# Side-chain swaps in a minibinder for ribonuclease P subunit p14

The site considered here, on the putative ribonuclease P protein subunit p14 of *Stichopus japonicus*, mixes nonpolar and polar chemistry. One helix presents aliphatic side chains and a tryptophan alongside lysine, serine and threonine, with strands and loops nearby. A binder has to cover the greasy surface without stranding polar groups away from water.

Target sequence: MEGEFERIVLKSPQYHYMMVQLDLFGAKANFDSDLFKNLIMKALKGLHGDVGGSISVDIIRFEKKSLKSILRVPSIGLVKVWSALTLYSSHNDKPCHFKVSKVSPHLPSLSVNSRDFTSELLLEKV

Starting design, an 84-residue minibinder: SDSFEKIFKDILNFFYLMEKILEKAKKKGLKPEKLKKYYKIAISHIEQMKEVLGEMDDEVFSEEEKKILDEVFEVHIEILKKKQ

The two are predicted to dock like this:
């Protein structure tokens, strides 16, 4: 009975959040969030056509140096977005890869403050 | 549910596309060690997706629909493991 009350109070979200990093394999690019979103929408349109291009993808957070991001996607379109990112392999004839590291119906609290990213950077500075 | 049917179709399409990419790599004569690595990567993506979709709320997927998804994922994971 208590589990049912918790389920009722904690309504299922209409969105999922995806932690995604673009890897350019050492290539240099000056990406802002608009270009990053354009690339995601290109991947969606390329794989799913107009249906993919109509999916409402929001960039909640974008780290320009690392090309790490948090995306908000409609739950109904989650698998389409995930598929498109996983299968996308080049931009302007140069290799690239979207690394999907976490997917959750809840916004990752640690990623909001970017402290996990800072901890990894400190470890790599040695 | 209507949401389940849409997501289920998307999952099957993802499995199909993943298998097509792996089969193309095999036909191009990719070295067995490199092909095995690609199968492991594919299995890892499918296992991650299974975990996330299995945790969706009852409002998105019923318990019965989650059981169907779990079985479909397990079958495809086993198919990929056998081809590896």
């Amino acid at each position: 009975m208590e589990g049912e009350f918790e389920r009722i109070v904690l309504k299922s979200p209409q969105y999922h959040y995806m932690m995604v990093q673009l890897d350019l394999f050492g290539a240099k690019a000056n990406f802002d969030s608009d270009l990053f979103k354009n690339l995601i929408m290109k991947a969606l349109k390329g794989l799913h056509g107009d249906v993919g291009g109509s999916i409402s993808v929001d960039i909640i957070r974008f780290e320009k140096k690392s090309l790490k991001s948090i995306l908000r996607v409609p739950s109904i379109g989650l698998v389409k977005v995930w598929s498109a990112l996983t299968l996308y392999s080049s931009h302007n004839d140069k290799p690239c890869h979207f690394k999907v590291s976490k997917v959750s119906p809840h916004l990752p609290s640690l990623s909001v403050n970017s402290r996990d990213f800072t901890s990894e950077l400190l470890l790599e500075k040695v | 549910s209507d949401s389940f049917e849409k997501i289920f179709k998307d999952i099957l399409n993802f499995f199909y596309l993943m298998e097509k990419i792996l089969e193309k790599a095999k036909k191009k004569g990719l070295k067995p060690e490199k092909l095995k690595k690609y199968y492991k990567i594919a299995i890892s993506h499918i296992e991650q997706m299974k975990e996330v979709l299995g945790e969706m709320d009852d409002e998105v997927f019923s318990e019965e629909e989650k059981k169907i998804l779990d079985e479909v994922f397990e079958v495809h994971i086993e198919i990929l493991k056998k081809k590896q």

All structures and binding outcomes here are computed, and none comes from an experiment. Each mutant carries swaps in the binder and is compared with the baseline, the best design up to that point.

## The helical face around the target's Val79

The first mutant combines D10L and D58E. Binder Asp10, in helix 1, lies against the target's Val79 and Lys80 and forms a salt bridge with the lysine, while Asp58, in helix 2, has no persistent target contact. The mutant is a far poorer predicted binder, and the model cannot place it reliably. Leucine cannot pair with a charge, so loss of the salt bridge is a plausible cause, although the two swaps are not separated.

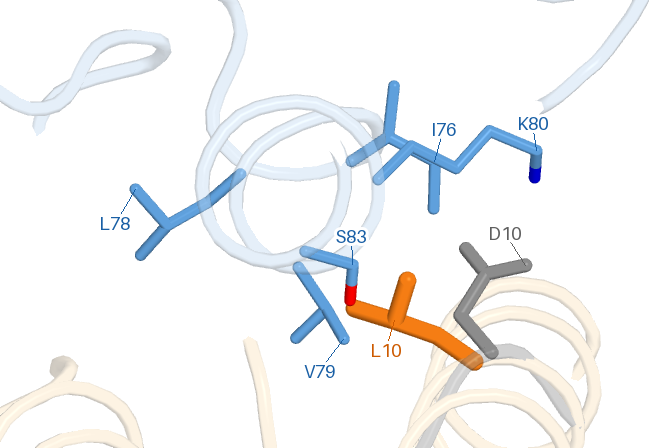
D10L overlaid on the baseline pose near target Val79 and Lys80, with the old side chain in gray, the new one in orange and target residues in blue. Here and below, any dashes link polar atoms that lie close in one sampled model; some don't hold up in repeat predictions, and the text doesn't count them.

L53K replaces a helix 2 leucine that rests against the target's Val79. By the model, this mutant is much less likely to bind, and its position on the target is uncertain. Lysine probably brings a charge into a nonpolar contact, where shedding water is costly.

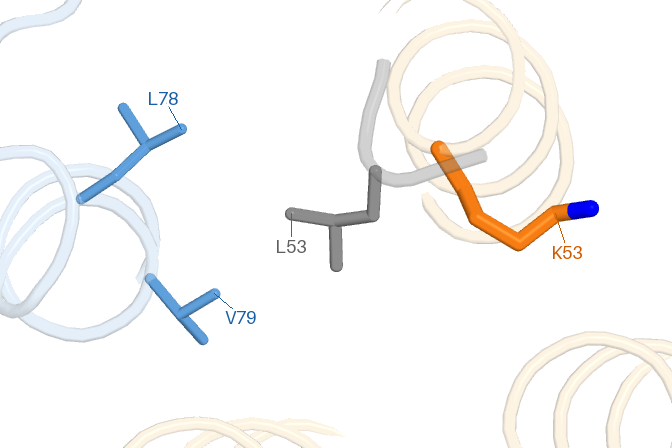
L53K overlaid on the baseline pose, beside target Leu78 and Val79.

The next mutant pairs S3Y with D10S. Binder Ser3, near the start of helix 1, only grazes the target's Ile76, and Asp10 supplies the salt bridge to Lys80. The result is a far poorer predicted binder with no dependable placement. Serine is polar but short and uncharged, so it is unlikely to stand in for aspartate. The tyrosine's own effect cannot be read from this pair.

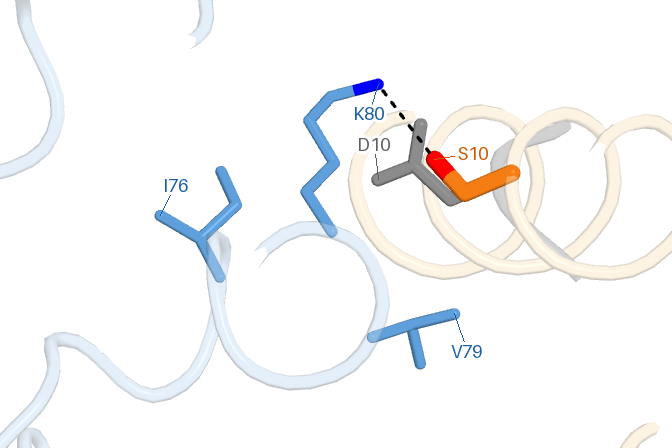
D10S with target Ile76, Val79 and Lys80.

D10I changes only the aspartate that meets the target's Val79 and Lys80. This mutant is much less likely to bind, by the model, which finds no trustworthy arrangement for it. Isoleucine could in principle suit the neighboring valine, but extra nonpolar surface apparently does not replace the charge pair.

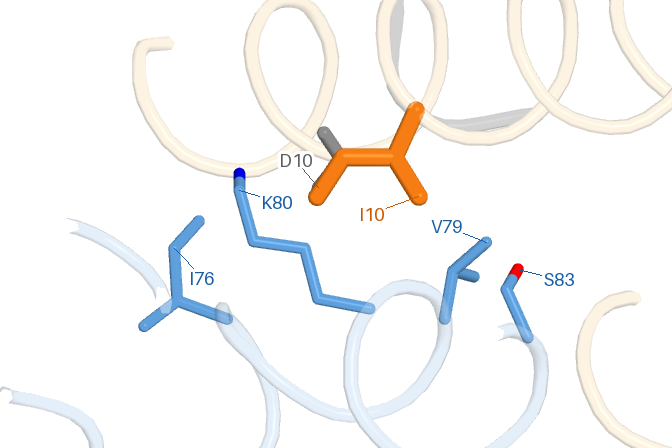
D10I overlaid on the baseline pose, facing target Val79 and Lys80.

D10T exchanges the same salt-bridging aspartate for threonine, a residue of similar size. It too gives a far poorer predicted binder whose docking is unresolved. Threonine can form hydrogen bonds, which suggests that polarity alone is insufficient opposite the target's Lys80.

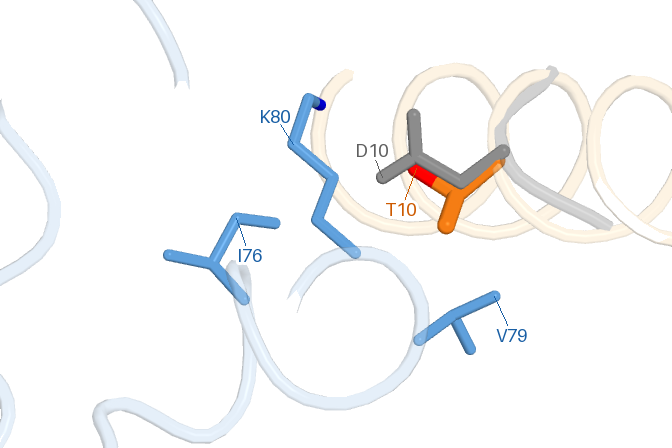
D10T overlaid on the baseline pose, near target Ile76, Val79 and Lys80.

In I7E, the swap falls on a helix 1 isoleucine that contacts the target's Ile76. The model rates the mutant much less likely to bind and yields no reliable complex. A carboxylate is presumably a poor partner for this aliphatic surface, even though an acidic residue sits one turn along the binder helix.

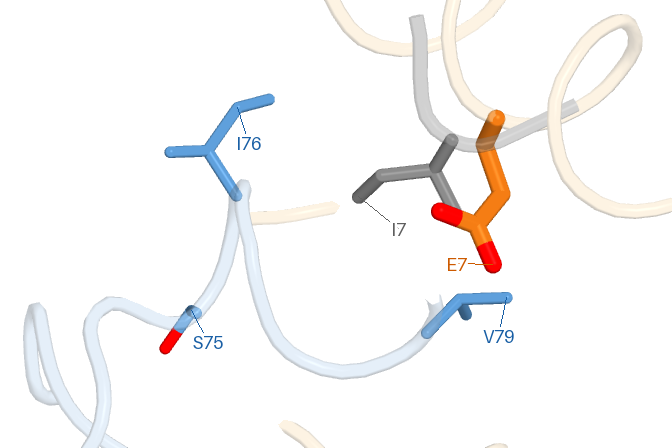
I7E overlaid on the baseline pose, with target Ser75, Ile76 and Val79.

M49F alters a helix 2 methionine that touches both Val79 and Trp82 of the target. The mutant is a far poorer predicted binder and has no well-defined position. Both side chains are nonpolar, so shape is the likelier problem: methionine can bend to fit a space that a rigid ring may not.

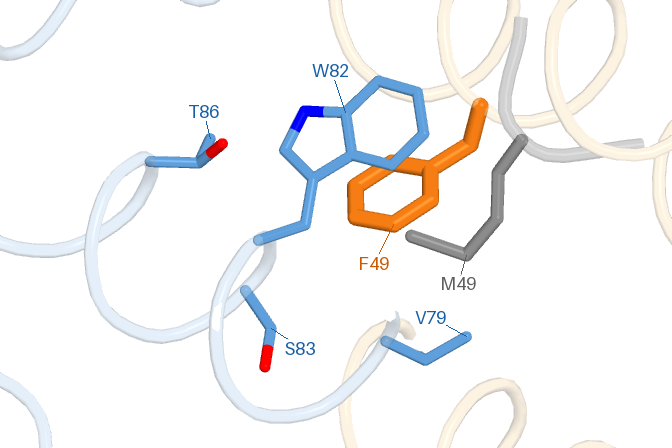
M49F with target Val79, Trp82, Ser83 and Thr86.

F14L and E59Q are made together. Binder Phe14, in helix 1, spans the target's Ser83, Thr86 and Leu87, and Glu59, in helix 2, meets the target's loop at Ser12. This mutant is much less likely to bind, by the model, and cannot be positioned with confidence. Leucine may cover too little of the surface under the ring, but the lost charge at position 59 could also contribute.

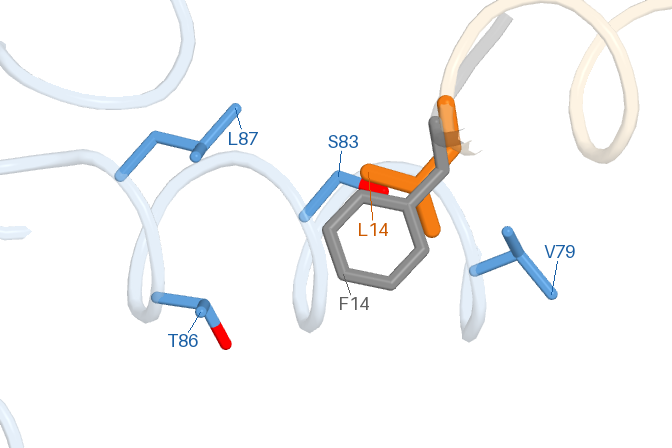
F14L overlaid on the baseline pose, against target Ser83, Thr86 and Leu87.

D10S is next made alone, replacing the partner of the target's Lys80 while leaving binder Ser3 intact. It is a far poorer predicted binder, again without a credible placement. This swap is therefore sufficient for a loss like that seen when it accompanied S3Y. Serine, threonine and isoleucine each fare badly as single swaps here, consistent with a need for the negative charge.

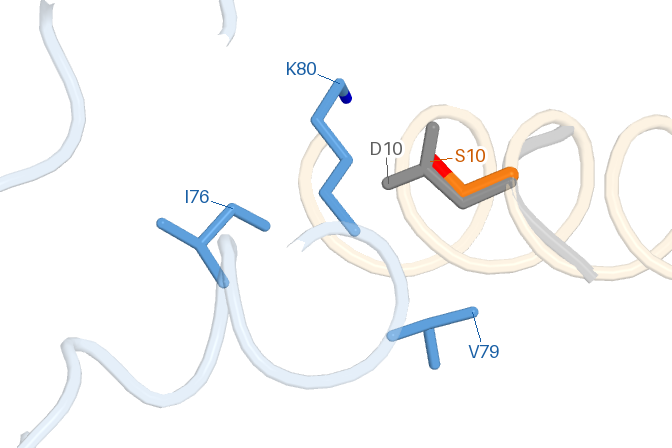
D10S alone, overlaid on the baseline pose near target Ile76, Val79 and Lys80.

Another mutant joins M49A to D57Y. Binder Met49 contacts the target's Val79 and Trp82, whereas Asp57 makes no lasting contact. By the model, the pair is much less likely to bind, and the complex is poorly defined. Alanine may leave a gap where phenylalanine fits badly, which would point to a need for methionine's particular shape, though the tyrosine may share the blame. The starting design remains the baseline.

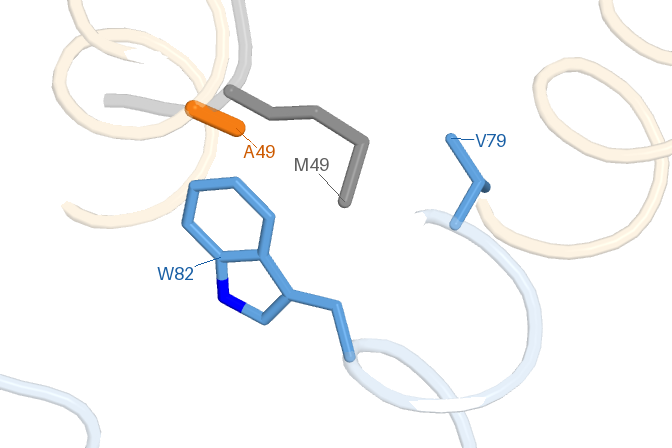
M49A overlaid on the baseline pose, beside target Val79 and Trp82.

## The rim at the target's Ile76 and Pro13

S3F enlarges the binder serine that makes only glancing contact with the target's Ile76. The mutant is a better predicted binder and becomes the baseline. Phe3 lies against the target's Ser75 and Ile76, and the binder shifts its position on the target. The ring probably covers nonpolar surface that serine leaves open, although the shift may also contribute.

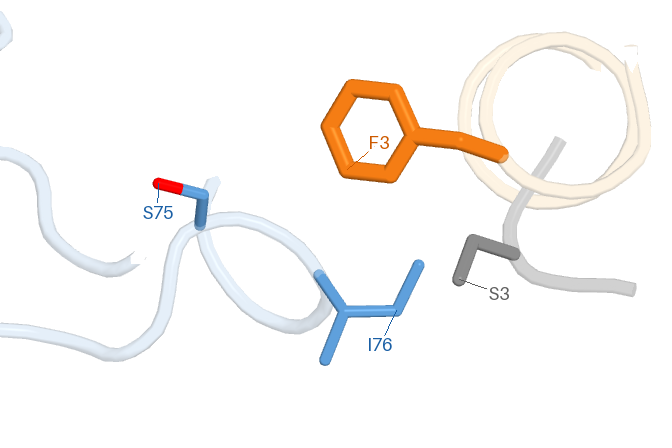
S3F with target Ser75 and Ile76.

On that background, V60Q replaces a helix 2 valine that touches Pro13 in a target loop. This mutant is more likely to bind, by the model, and the swap is carried forward. Gln60 keeps the proline contact and adds a hydrogen bond to its backbone. Glutamine plausibly suits this edge because its methylene groups can lie against the ring while its amide reaches a polar partner.

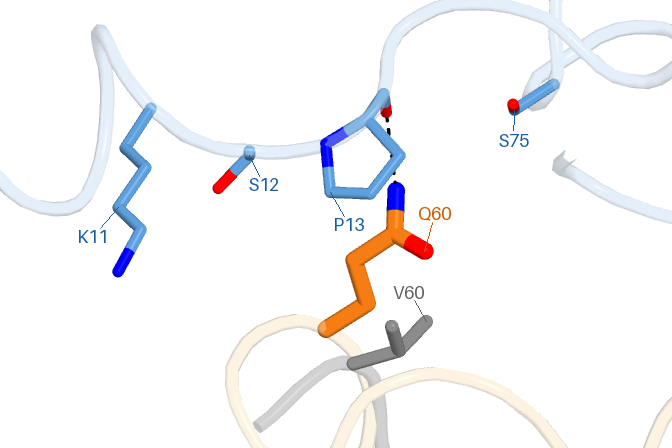
V60Q beside target Lys11, Ser12 and Pro13.

## The patch around the target's Thr86 and Leu87

H45A trims a helix 2 histidine that sits against the target's Thr86. The outcome is a better predicted binder, which takes over as the baseline. Ala45 only brushes the target's Trp82 and Thr86, and binder Gln48 loses a hydrogen bond to the backbone of the target's Val100. These contacts do not explain the gain. Relief of crowding and alanine's preference for helices are both possibilities.

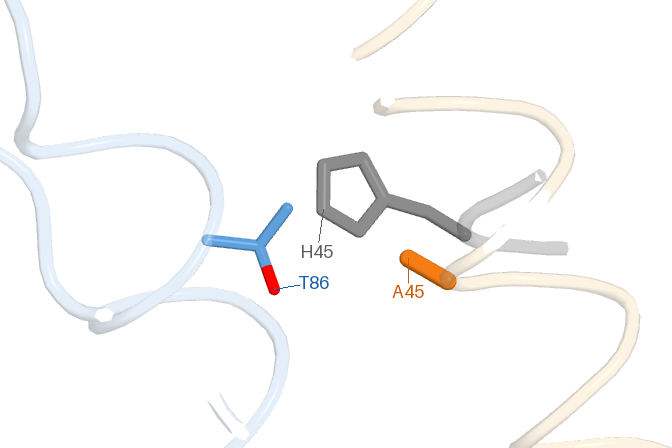
H45A next to target Thr86.

M18V and I46A follow as a pair. Binder Met18, in helix 1, contacts the target's Leu87, and Ile46, in helix 2, has no regular contact with the target. The model finds this mutant more likely to bind, so both swaps enter the baseline. Val18 still meets Leu87, and Ala46 stays clear of the target.

Elsewhere, binder Ile41 gains contact with the target's His97, Ala45 settles against Thr86, and Gln48 recovers its hydrogen bond to the Val100 backbone. Binder Phe14 loses contact with Leu87, as does Met49 with Val79. The smaller side chains may let the helices seat differently, but neither swap can be credited alone.

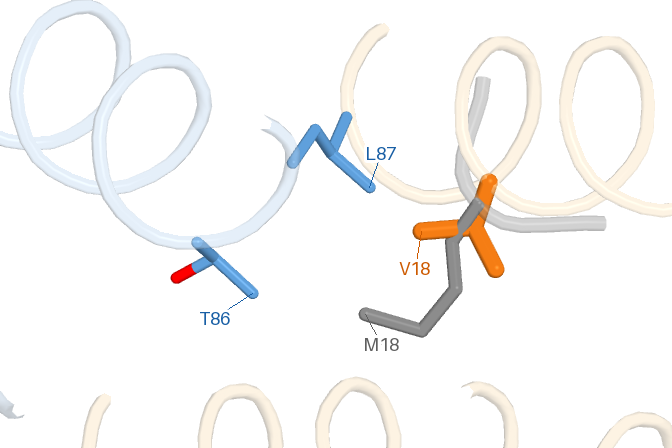
M18V with target Thr86 and Leu87.

L17M changes a helix 1 leucine that contacts the target's Leu47. The mutant is about as likely to bind as the baseline, by the model, and is not retained. Met17 preserves the contact, while binder Gln48 loses a hydrogen bond to the backbone of the target's Ser101. Either nonpolar side chain seems adequate here.

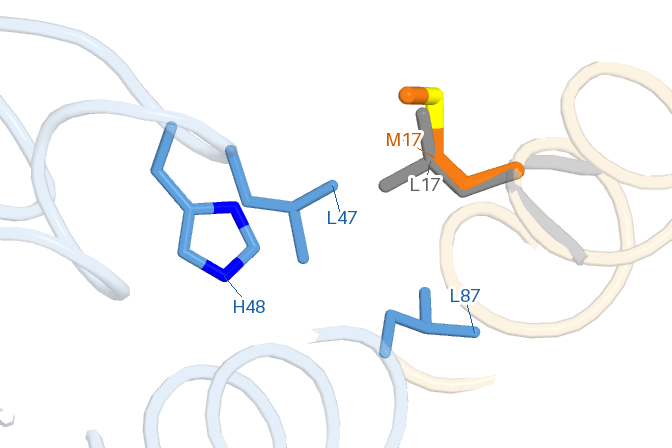
L17M near target Leu47, His48 and Leu87.

## The target's N-terminal segment and the Leu87 flank

E59S shortens a binder glutamate that, in the current baseline, just skims the target's Leu10 and Lys11. It is neither a better nor a poorer predicted binder, and Glu59 stays. Ser59 rests against the target's Leu10, and the Gln48 hydrogen bond to the target's Ser101 is again absent. The charge at position 59 seems dispensable, which indirectly points toward F14L in the earlier paired loss, though the baseline has since changed.

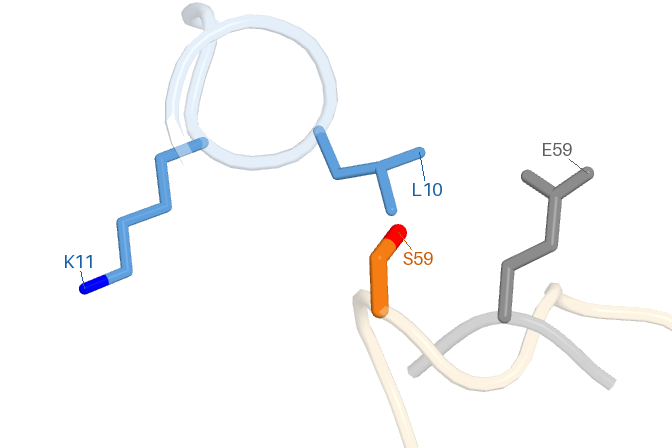
E59S with target Leu10 and Lys11.

I11Y and A42H introduce a ring into each of the two helices. Binder Ile11 lies against the target's Val79, and Ala42 makes slight contact with Thr86. This mutant is a poorer predicted binder and is set aside. Tyr11 keeps only a marginal contact with Val79, and Ala45 loses Thr86, while binder His42, Phe14 and Leu17 all gain contact with the target's Leu87. Contact around Leu87 may not compensate for a looser fit at Val79, but the separate effects of the swaps are unknown.

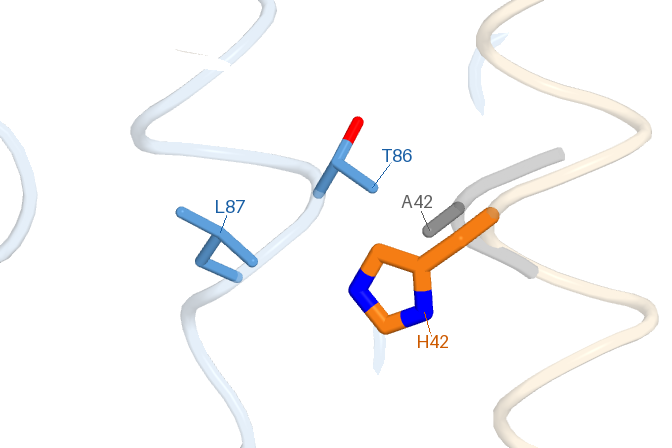
A42H beside target Thr86 and Leu87.

L12K is combined with I21E, both in helix 1. Binder Leu12 has no sustained target contact, and Ile21 touches the target's Leu87. By the model, the likelihood of binding is essentially unchanged, and the baseline stands. Lys12 stays off the target, Glu21 only grazes Leu87, and binder Gln48 loses its hydrogen bond to the target's Ser101. These charges are probably tolerated because they can remain in water at the periphery.

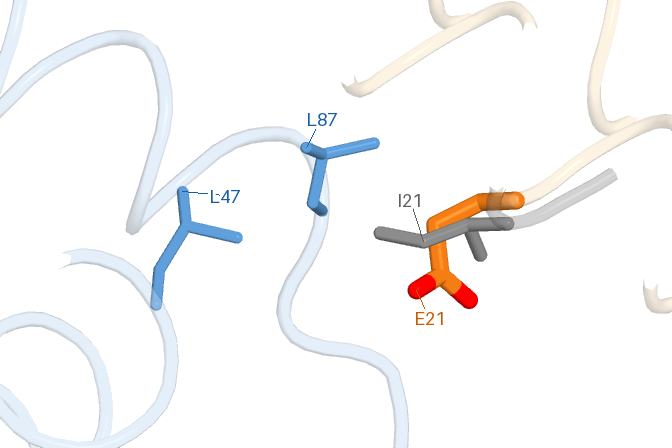
I21E near target Leu47 and Leu87.

## The resulting interface

The best design overall carries S3F, M18V, H45A, I46A and V60Q. It is a far better predicted binder than the starting design, and its interface is modelled with confidence.

Final sequence: SDFFEKIFKDILNFFYLVEKILEKAKKKGLKPEKLKKYYKIAISAAEQMKEVLGEMDDEQFSEEEKKILDEVFEVHIEILKKKQ

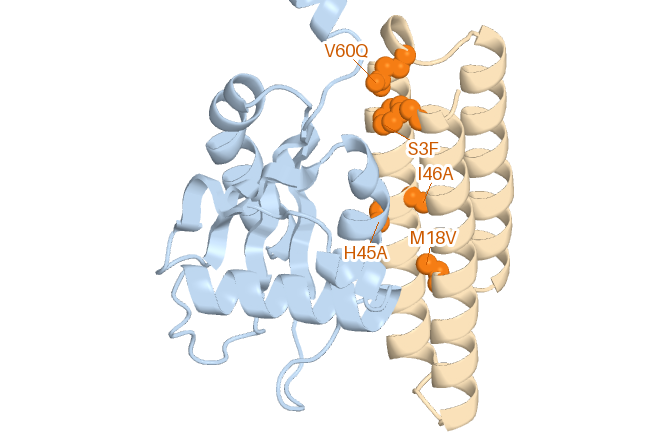
The final complex, with the target in pale blue, the binder in pale orange and side chains that differ from the start as orange spheres.

The predictions favor a closely fitted nonpolar face over the target's Ile76, Val79 and Trp82, with binder Asp10 beside it to pair with the target's Lys80. On the binder, they favor aliphatic side chains at positions 7 and 53 and a flexible methionine at 49. Ile11 and Phe14 are also worth keeping, although that evidence comes from paired swaps. Gln48, Val52 and Met56 contact the target but remain untested.

Around this center, the model prefers phenylalanine at binder position 3 to cover the target's Ser75 and Ile76, a small residue at 45 opposite Thr86, and glutamine at 60 against Pro13, although its hydrogen bond is not evident in the final complex. Val18 and Ala46 are favored as a pair, and positions 12, 17, 21 and 59 accept the alternatives tried. The changes to avoid, according to the predictions, are neutralizing Asp10, putting charge into the nonpolar contacts at 7 or 53, and replacing Met49 with a rigid ring.